Fitting a nanobody to an acidic helical surface of an HdeA/HdeB family chaperone

A surface that mixes charged and nonpolar groups sets a binder two competing tasks. Hydrophobic side chains are favorably buried, but their charged neighbors give up water reluctantly and need compensating partners. The site considered here, on an HdeA/HdeB family chaperone from Aestuariivirga sp., was such a surface: mostly helical, rich in carboxylates, and interspersed with nonpolar side chains and glycines. The binder was a nanobody (VHH) of 124 residues.

The target sequence, which may represent one domain of the protein, was: MTMQRTLAAAAISALAFAMPAAAETVDMATVKCAELETMKEDEVNFMFSWLLGYAGGQASDTTIDLGSMDSVGKSIGEYCAENPDVGLVSAVTYVLSE

The starting nanobody was: QVQLVESGGGLVQTGDSLRLSCAASGRTSRLKAMGWFRQAPGKERELVAAINLNDGSTYYADFAKGRFTISRDNAKNMLYLRMSSLKPEDTAVYYCAASPLSNPRILGFFAAYWGQGTQVTVSS

The predicted pose of the binder on its target:
Amino acid sequence: MTMQRTLAAAAISALAFAMPAAAETVDMATVKCAELETMKEDEVNFMFSWLLGYAGGQASDTTIDLGSMDSVGKSIGEYCAENPDVGLVSAVTYVLSE
Amino acid sequence: QVQLVESGGGLVQTGDSLRLSCAASGRTSRLKAMGWFRQAPGKERELVAAINLNDGSTYYADFAKGRFTISRDNAKNMLYLRMSSLKPEDTAVYYCAASPLSNPRILGFFAAYWGQGTQVTVSS
């Protein structure tokens, strides 16, 4: 009376050994306002540096108004609180175009 | 539409405790996170502690862990910072801030409202 035992669980465990540093791409247009609620500070730092550079590139503008950053942050926070399903790229672009 | 007013700062000695208060008034129903920041002369403003006003979860800077406690009283629209074991390096202007987003870890990016600050000076 021998029951066949599946070793599939062992094979799955072996495959969990390493997460290679894979080259992964992310379409930033898919990141929604709601995702701000779960981001870490370093993720927000990276994302906003990228978004501001993107917007500057689209406008052929190499300048940054550091004096307005608190106001920009306030506007993005208020917009995203009301529009959780809107793409973050779209939200930032909208706020900066005002 | 929202005003934040800090109080409770002052001159204290190394090792003392101090409680800062922040009163929020106006359209406070949209506020989802609040926190404390500090700025010493010649330094950038830095997070001290933040709290999600709905679920009470907190986030502390490393220097504040074990010494500082953030709390809120939603019924009174009050935010508090209890600071203990104060050191001269804690000398700074302390600011109250509030955000319409609930994530306390990103309060500094999205704070819509700031107080005028209260001075804390810790002498040797």
């Amino acid at each position: 009376m021998t029951m066949q035992r599946t070793l599939a669980a062992a094979a799955i465990s072996a495959l969990a050994f390493a997460m290679p540093a894979a080259a992964e791409t992310v379409d930033m247009a898919t990141v929604k306002c709601a995702e701000l609620e779960t981001m870490k500070e370093d993720e927000v730092n990276f994302m906003f540096s990228w978004l501001l550079g993107y917007a500057g590139g689209q406008a052929s503008d190499t300048t940054i108004d550091l004096g307005s950053m608190d106001s920009v942050g306030k506007s993005i926070g208020e917009y995203c609180a009301e529009n959780p399903d809107v793409g973050l790229v779209s939200a930032v672009t909208y706020v900066l175009s005002e | 539409q929202v005003q934040l007013v800090e109080s409770g700062g002052g001159l204290v000695q190394t090792g003392d405790s101090l409680r800062l208060s922040c009163a929020a008034s106006g359209r406070t129903s949209r506020l989802k996170a609040m926190g404390w920041f500090r700025q010493a002369p010649g330094k950038e403003r830095e997070l001290v502690a933040a709290i999600n006003l709905n679920d009470g979860s907190t986030y502390y800077a490393d220097f504040a862990k074990g010494r500082f406690t953030i709390s809120r009283d939603n019924a009174k629209n009050m935010l508090y910072l209890r600071m203990s074991s104060l050191k001269p390096e804690d000398t700074a202007v302390y600011y109250c801030a509030a955000s319409p987003l609930s994530n306390p870890r990103i309060l500094g990016f999205f704070a819509a409202y700031w107080g005028q600050g209260t001075q804390v000076t810790v002498s040797s």

Numbering runs sequentially along each chain and follows no antibody scheme. All structures and all gains or losses in binding were computed, and none was checked by experiment.

In the starting model, the nanobody engaged the target mainly through CDR3. Its P100 and L101 lay against the helix bearing target G77 and A81, while its S102 and N103 made hydrogen bonds around target E37. Binder I106, F109 and F110 covered a patch that included target L36, V44 and F48. Elsewhere, binder A112 touched target K74, binder Y113 hydrogen-bonded to target E78, and framework R45 formed a salt bridge with target D70. Each variant was made from the best design so far, called the working design, and compared with it.

The substitution S102T altered a CDR3 serine that hydrogen-bonded to target E37 through both its backbone and its hydroxyl. The variant ranked lower and was set aside. It could not be placed reliably on the target, so its contacts were unknown. Threonine retains the hydroxyl, but its branch at the β-carbon may have crowded the loop or turned that group away.

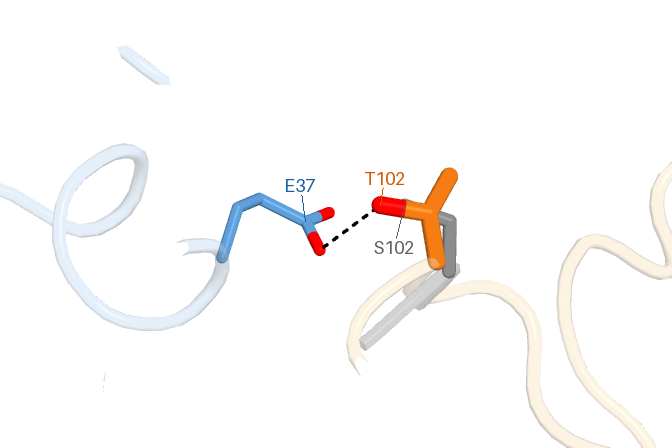
S102T beside target E37, with the old side chain in gray, the new one in orange and the target's residues in blue. Here and below, any dashes link polar atoms that lie close in one sampled model; the discussion ignores those that don't recur across predictions.

P100A and N103D were introduced together in CDR3. The proline had rested on target G77, E78 and A81. The asparagine had hydrogen-bonded to the backbone of target L36, E37 and M39, besides lying against E37 and binding it through its own backbone. The pair was inferior by the score and gave no dependable binding geometry. Aspartate lacks the amide hydrogens that can be donated to backbone carbonyls, and it would bring negative charge close to E37. Alanine, however, would loosen the loop, and the two effects could not be separated.

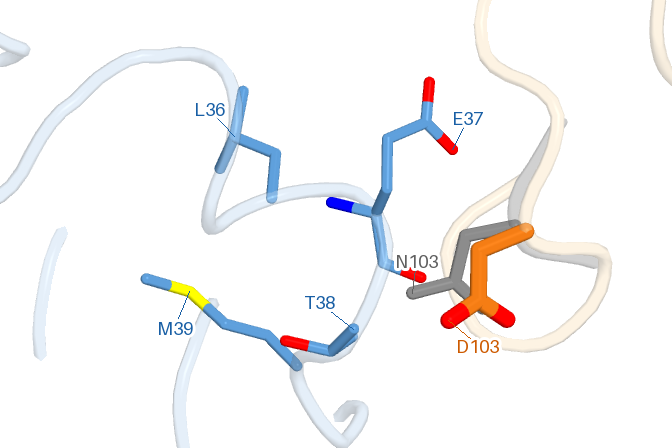
N103D, superimposed on the earlier design's pose, with target L36, E37, T38 and M39.

N103R replaced the same asparagine alone, exchanging the short amide that bound the target backbone from L36 to M39 for a long cation. This was predicted to destabilize the complex, and the orientation of the binder became uncertain. A positive charge might seem suited to the neighborhood of E37, but backbone hydrogen bonds demand a donor at the proper distance, and arginine was probably too long.

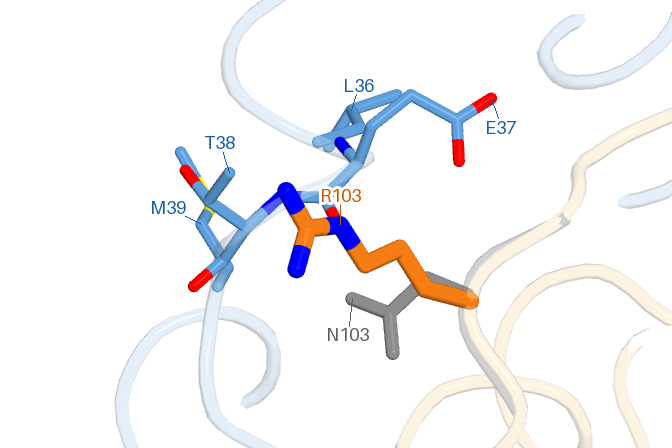
N103R, overlaid on the earlier pose, near target L36, E37, T38 and M39.

F110Q changed the CDR3 phenylalanine that sat among target L36, V44, F48, G73, I76 and G77. The variant ranked below the working design, with no trustworthy model of its interface. Glycines leave a hollow on a helix face, and here nonpolar side chains bordered it. A glutamine amide would presumably have lost its water in such a place without finding good partners.

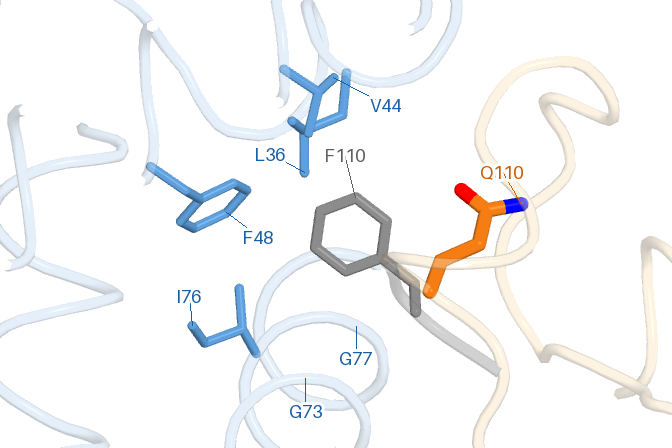
F110Q, placed on the earlier pose, among target L36, V44, F48, G73, I76 and G77.

Another variant combined R30G in CDR1 with F110Y. The arginine had only grazed target E78 and E82, whereas the phenylalanine occupied the hollow just described. By the score, the combination was inferior, and its placement was unresolved. The hollow may have had no room for a hydroxyl, although removing a positive charge near glutamates, or making CDR1 more flexible, could also have contributed.

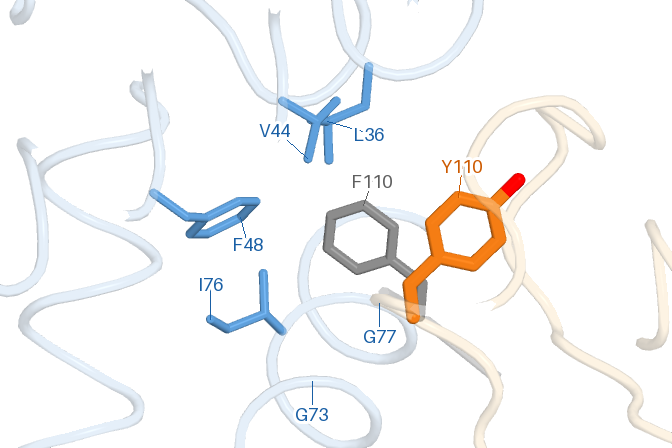
F110Y, superimposed on the earlier pose, with target L36, V44, F48, G73, I76 and G77.

S102N was paired with A112Y, replacing the serine bonded to target E37 and the small CDR3 residue that touched target K74. The result ranked lower, again without a credible arrangement of the two proteins. Tyrosine may have been too bulky so near the helix, or asparagine a poor partner for E37. Neither could be blamed from this variant alone.

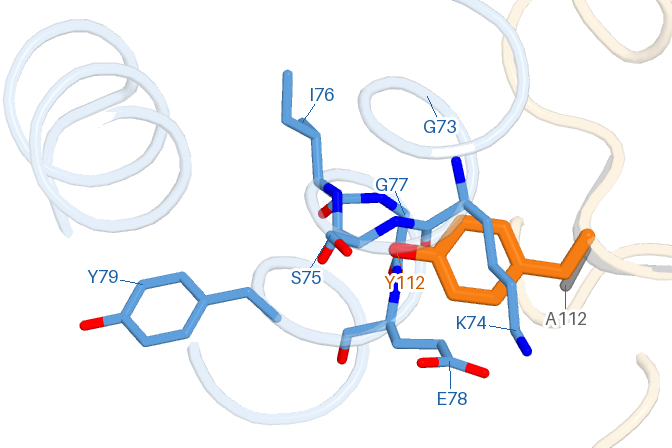
A112Y, overlaid on the earlier pose, against the target stretch from G73 to Y79.

I106L and A111P were both CDR3 substitutions. The isoleucine had contacted target L36 and V44, and the alanine had lain at the fringe of target D70 and K74. Together they were predicted to destabilize the complex, and no clear binding mode emerged. Leucine redistributes the same nonpolar volume, while proline restricts the backbone and removes its amide hydrogen. Either could have displaced the binder's nearby F110.

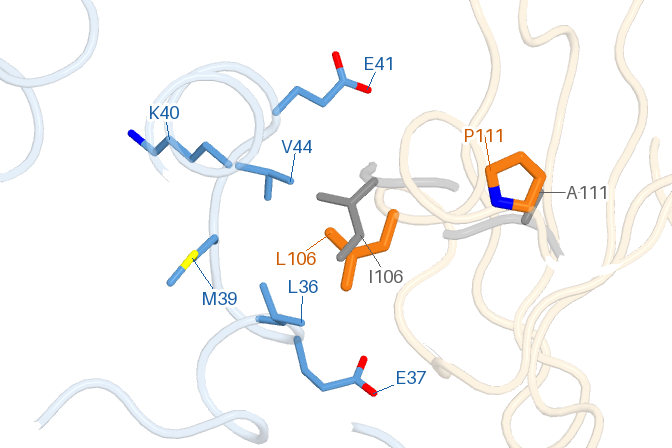
I106L and A111P, with target L36, E37, M39, K40, E41 and V44.

P100S and L101V changed adjacent residues, the proline on target G77, E78 and A81 and the leucine on target L36, E37, G77 and A81. This variant proved inferior by the score, and its contacts could not be assigned with confidence. Both substitutions reduced the nonpolar surface offered to the target, a plausible shared cause. None of the variants to this point was retained, and the starting sequence remained the working design.

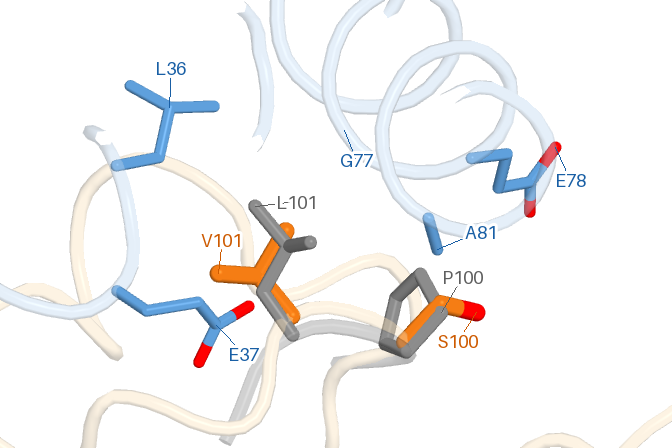
L101V and P100S, with target L36, E37, G77, E78 and A81.

S102R put arginine in place of the serine whose hydroxyl and backbone bound target E37. The variant ranked higher and became the working design. The backbone hydrogen bond survived, and the arginine side chain lay along E37 where the hydroxyl bond had been. Its length probably added contact area, and its positive charge would have complemented the acidic surroundings.

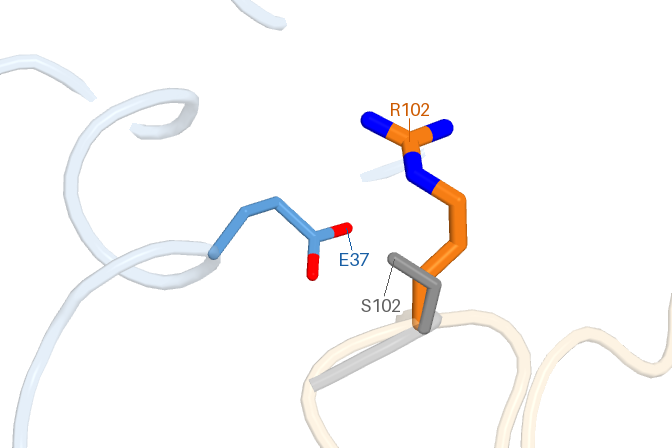
S102R beside target E37.

On this background, I106V shortened the isoleucine that touched target L36 and V44. The ranking was essentially unchanged, and isoleucine was kept. Valine still met V44 but no longer packed against L36, suggesting that this contact contributed little.

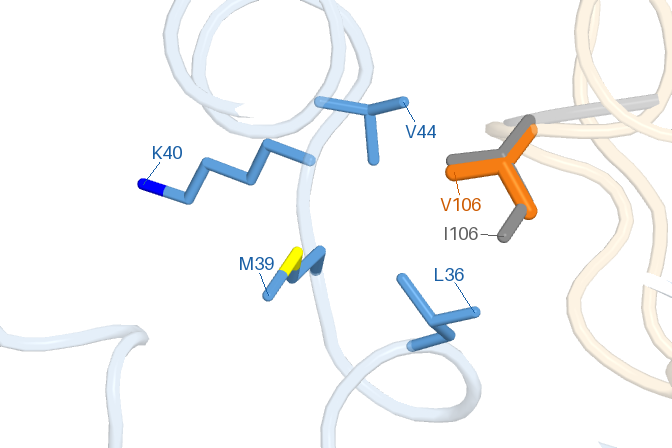
I106V, with target L36, M39, K40 and V44.

R105H altered a CDR3 arginine that merely brushed target M39, K40 and E41. The variant was comparable by the score and was not adopted. Histidine made the same glancing approach. Neither side chain was closely engaged, which probably explained the indifference despite the nearby glutamate.

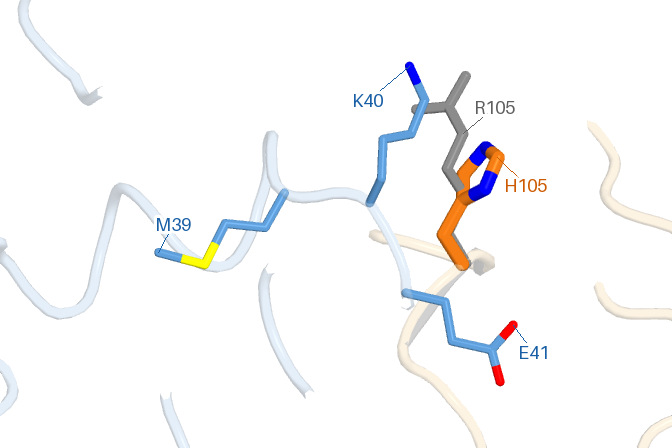
R105H near target M39, K40 and E41.

P100L and F109Y were then made together. The proline had lain on target G77, E78 and A81, and the CDR3 phenylalanine on target E41, V44 and N45. The pair was predicted to stabilize the complex greatly, and both substitutions joined R102 in the working design. L100 packed against E78. Y109 stayed on V44 and N45, exchanged its contact with E41 for one with target F48, and hydrogen-bonded to N45. Binder A112 now bound target K74 through a backbone hydrogen bond instead of simple packing, and binder F110 registered a contact with F48, as it had in the starting model.

Tyrosine appeared well suited to a boundary between nonpolar and polar surface, while replacing proline may have let the loop settle differently. Because the substitutions came together, the gain could not be assigned to either one.

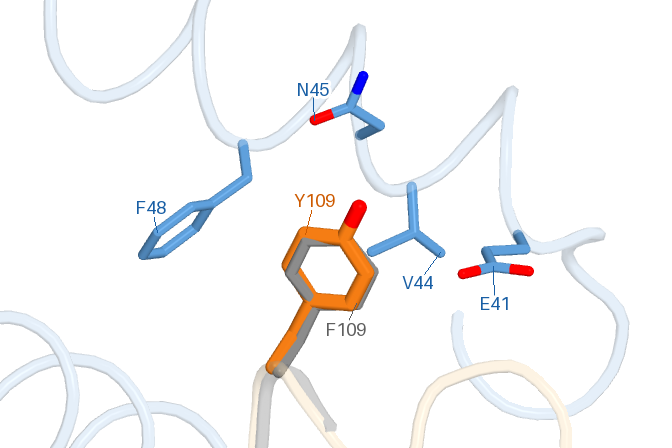
F109Y, with target E41, V44, N45 and F48.

R102S restored the original serine. In the current working design, the arginine formed a salt bridge with target E37 in addition to the backbone hydrogen bond. The reversion ranked lower and was discarded. Serine recovered its earlier hydrogen bonds to E37, but binder F110 lost contact with target F48. A neutral hydroxyl seemed an incomplete replacement for a long, charged side chain.

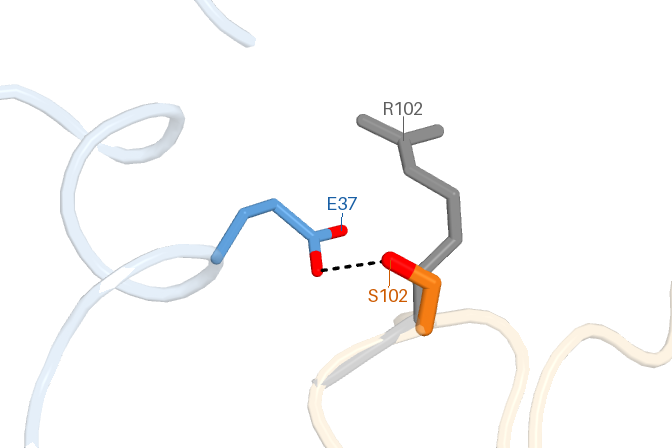
R102S beside target E37.

R102K exchanged the arginine paired with target E37 for lysine. The two designs ranked about equally, and arginine stayed. Lysine preserved the backbone hydrogen bond and lay against E37 without a defined salt bridge. Length and positive charge therefore appeared to matter more than the particular geometry of the guanidinium group.

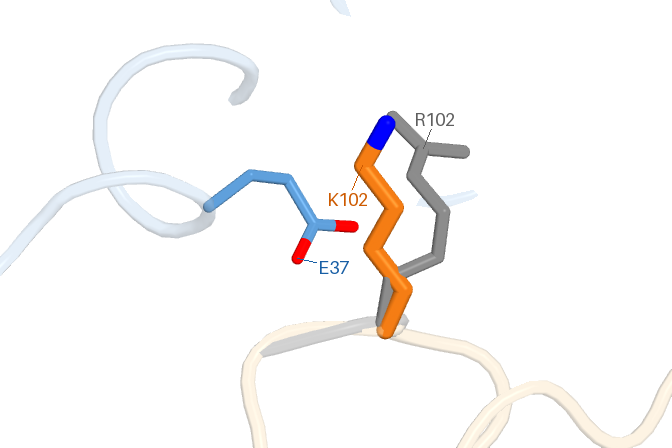
R102K beside target E37.

R102S was also combined with P104I, removing both the salt bridge to target E37 and a CDR3 proline that had no persistent contact with the target. This variant was far inferior by the score and was dropped. S102 hydrogen-bonded to E37 and I104 remained unengaged, while binder Y109 and F110 both lost their packing on target F48. Since R102S alone had cost less, the proline probably helped to shape the loop. A residue can support an interface without touching the target.

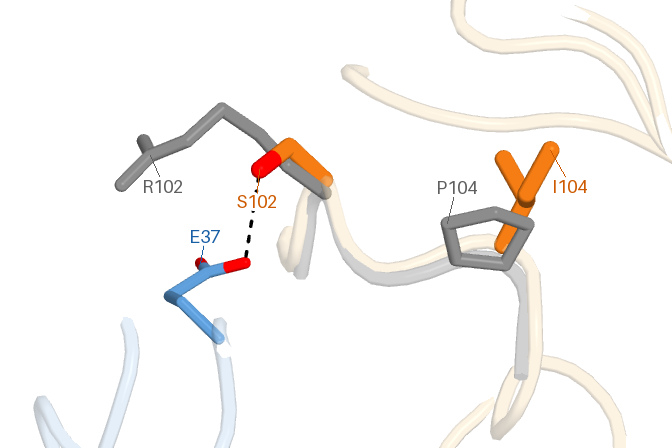
R102S and P104I, with target E37.

F110T placed a small, partly polar residue where phenylalanine had spanned target L36, V44, F48, G73, I76 and G77. Strong destabilization of the complex was predicted, so phenylalanine was retained. Threonine reached only F48. The neighboring binder Y109 also lost its hydrogen bond to target N45 and came to lie against E41. As with glutamine, the likely fault was a failure to fill the hollow with nonpolar surface, and the disturbance seemed to spread along the loop.

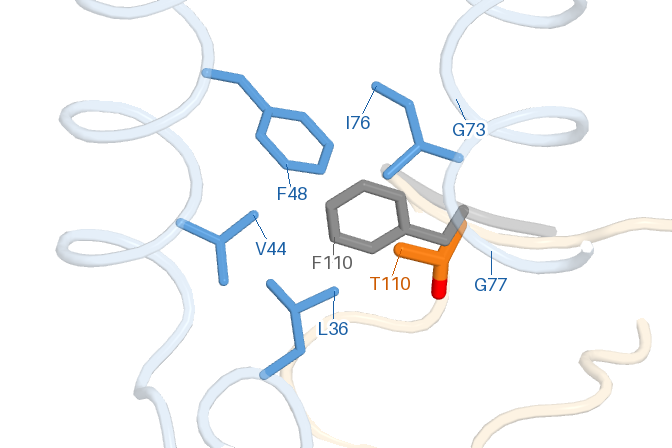
F110T among target L36, V44, F48, G73, I76 and G77.

R102N replaced the arginine that bridged to target E37 with a short, neutral amide. It ranked much lower and was not carried forward. Only the backbone hydrogen bond remained. Asparagine offered neither the charge and reach of arginine or lysine nor the side-chain hydrogen bond made by serine, which may explain why the loss exceeded that of the reversion.

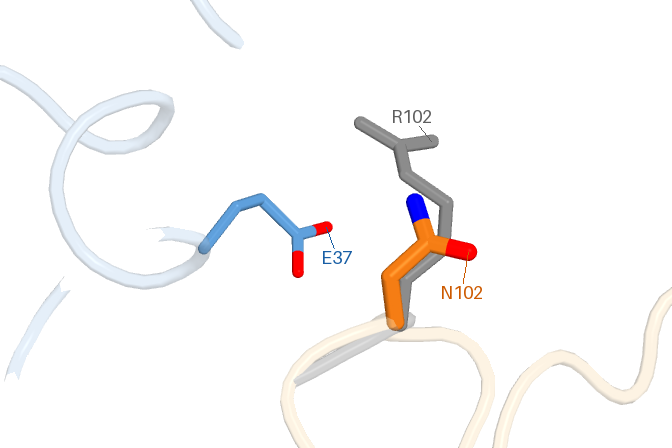
R102N beside target E37.

L100N exchanged the leucine resting on target E78 for a polar residue of similar size. The variant was markedly inferior by the score, and leucine stayed. Asparagine made only marginal contact with target G77, E78 and A81, and binder Y109 and F110 again lost contact with target F48. Nonpolar bulk at this position apparently helped to seat the whole loop. The comparison favored leucine over asparagine, but did not establish how much leucine had improved on proline.

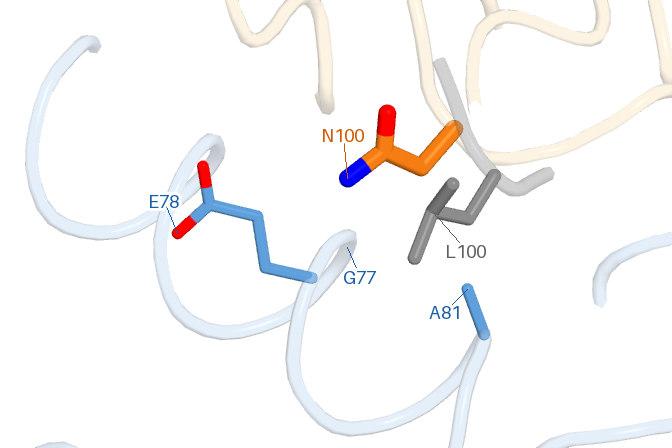
L100N, with target G77, E78 and A81.

I106V was examined again, now in the presence of L100 and Y109, with the isoleucine still touching target L36 and V44. No appreciable change in stability was predicted, and the working design stood. Valine once more packed only on V44, while binder Y59 in CDR2 gained contact with target E41 and binder R105 with target K40. These adjustments may have offset a small loss, or the extra methyl group may simply have mattered little.

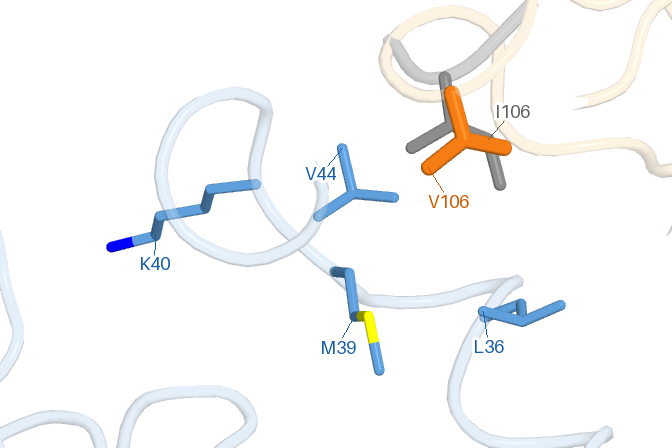
I106V near target L36, M39, K40 and V44.

The best design overall carried P100L, S102R and F109Y and ranked far higher than the starting nanobody, although its interface was predicted with only moderate confidence. Outside CDR3, its model showed salt bridges from binder R30 to target E82 and from binder R45 to target D70, along with a hydrogen bond from binder Y59 to target E41.

Its sequence was: QVQLVESGGGLVQTGDSLRLSCAASGRTSRLKAMGWFRQAPGKERELVAAINLNDGSTYYADFAKGRFTISRDNAKNMLYLRMSSLKPEDTAVYYCAASLLRNPRILGYFAAYWGQGTQVTVSS

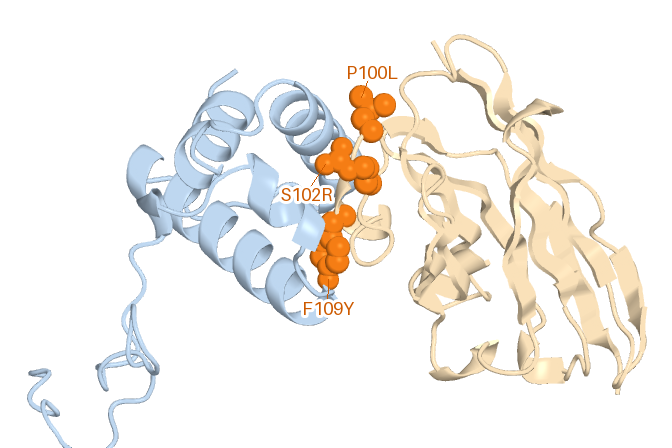
The whole final complex, with the target in pale blue, the binder in pale orange and the side chains that differ from the start as orange spheres.

Taken together, the predictions favored a CDR3 that filled the target's nonpolar hollow and met its acidic rim with suitable partners. At binder position 110 they favored phenylalanine, lying among target L36, V44, F48, G73, I76 and G77. At 102 they favored a long cation, arginine or lysine, beside target E37, and at 103 an asparagine able to bind the target backbone. Leucine at 100, against target E78, and tyrosine at 109, against target V44, N45 and F48, were favored as a pair. Position 106 accepted isoleucine or valine, and 105 arginine or histidine.

The predictions argued against small or polar replacements for F110, short neutral side chains at 102, arginine at 103 and asparagine at 100. They also suggested keeping P104 for the shape of the loop. Evidence for preserving L101, A111, A112 and R30 was weaker, since each had been changed only alongside another residue.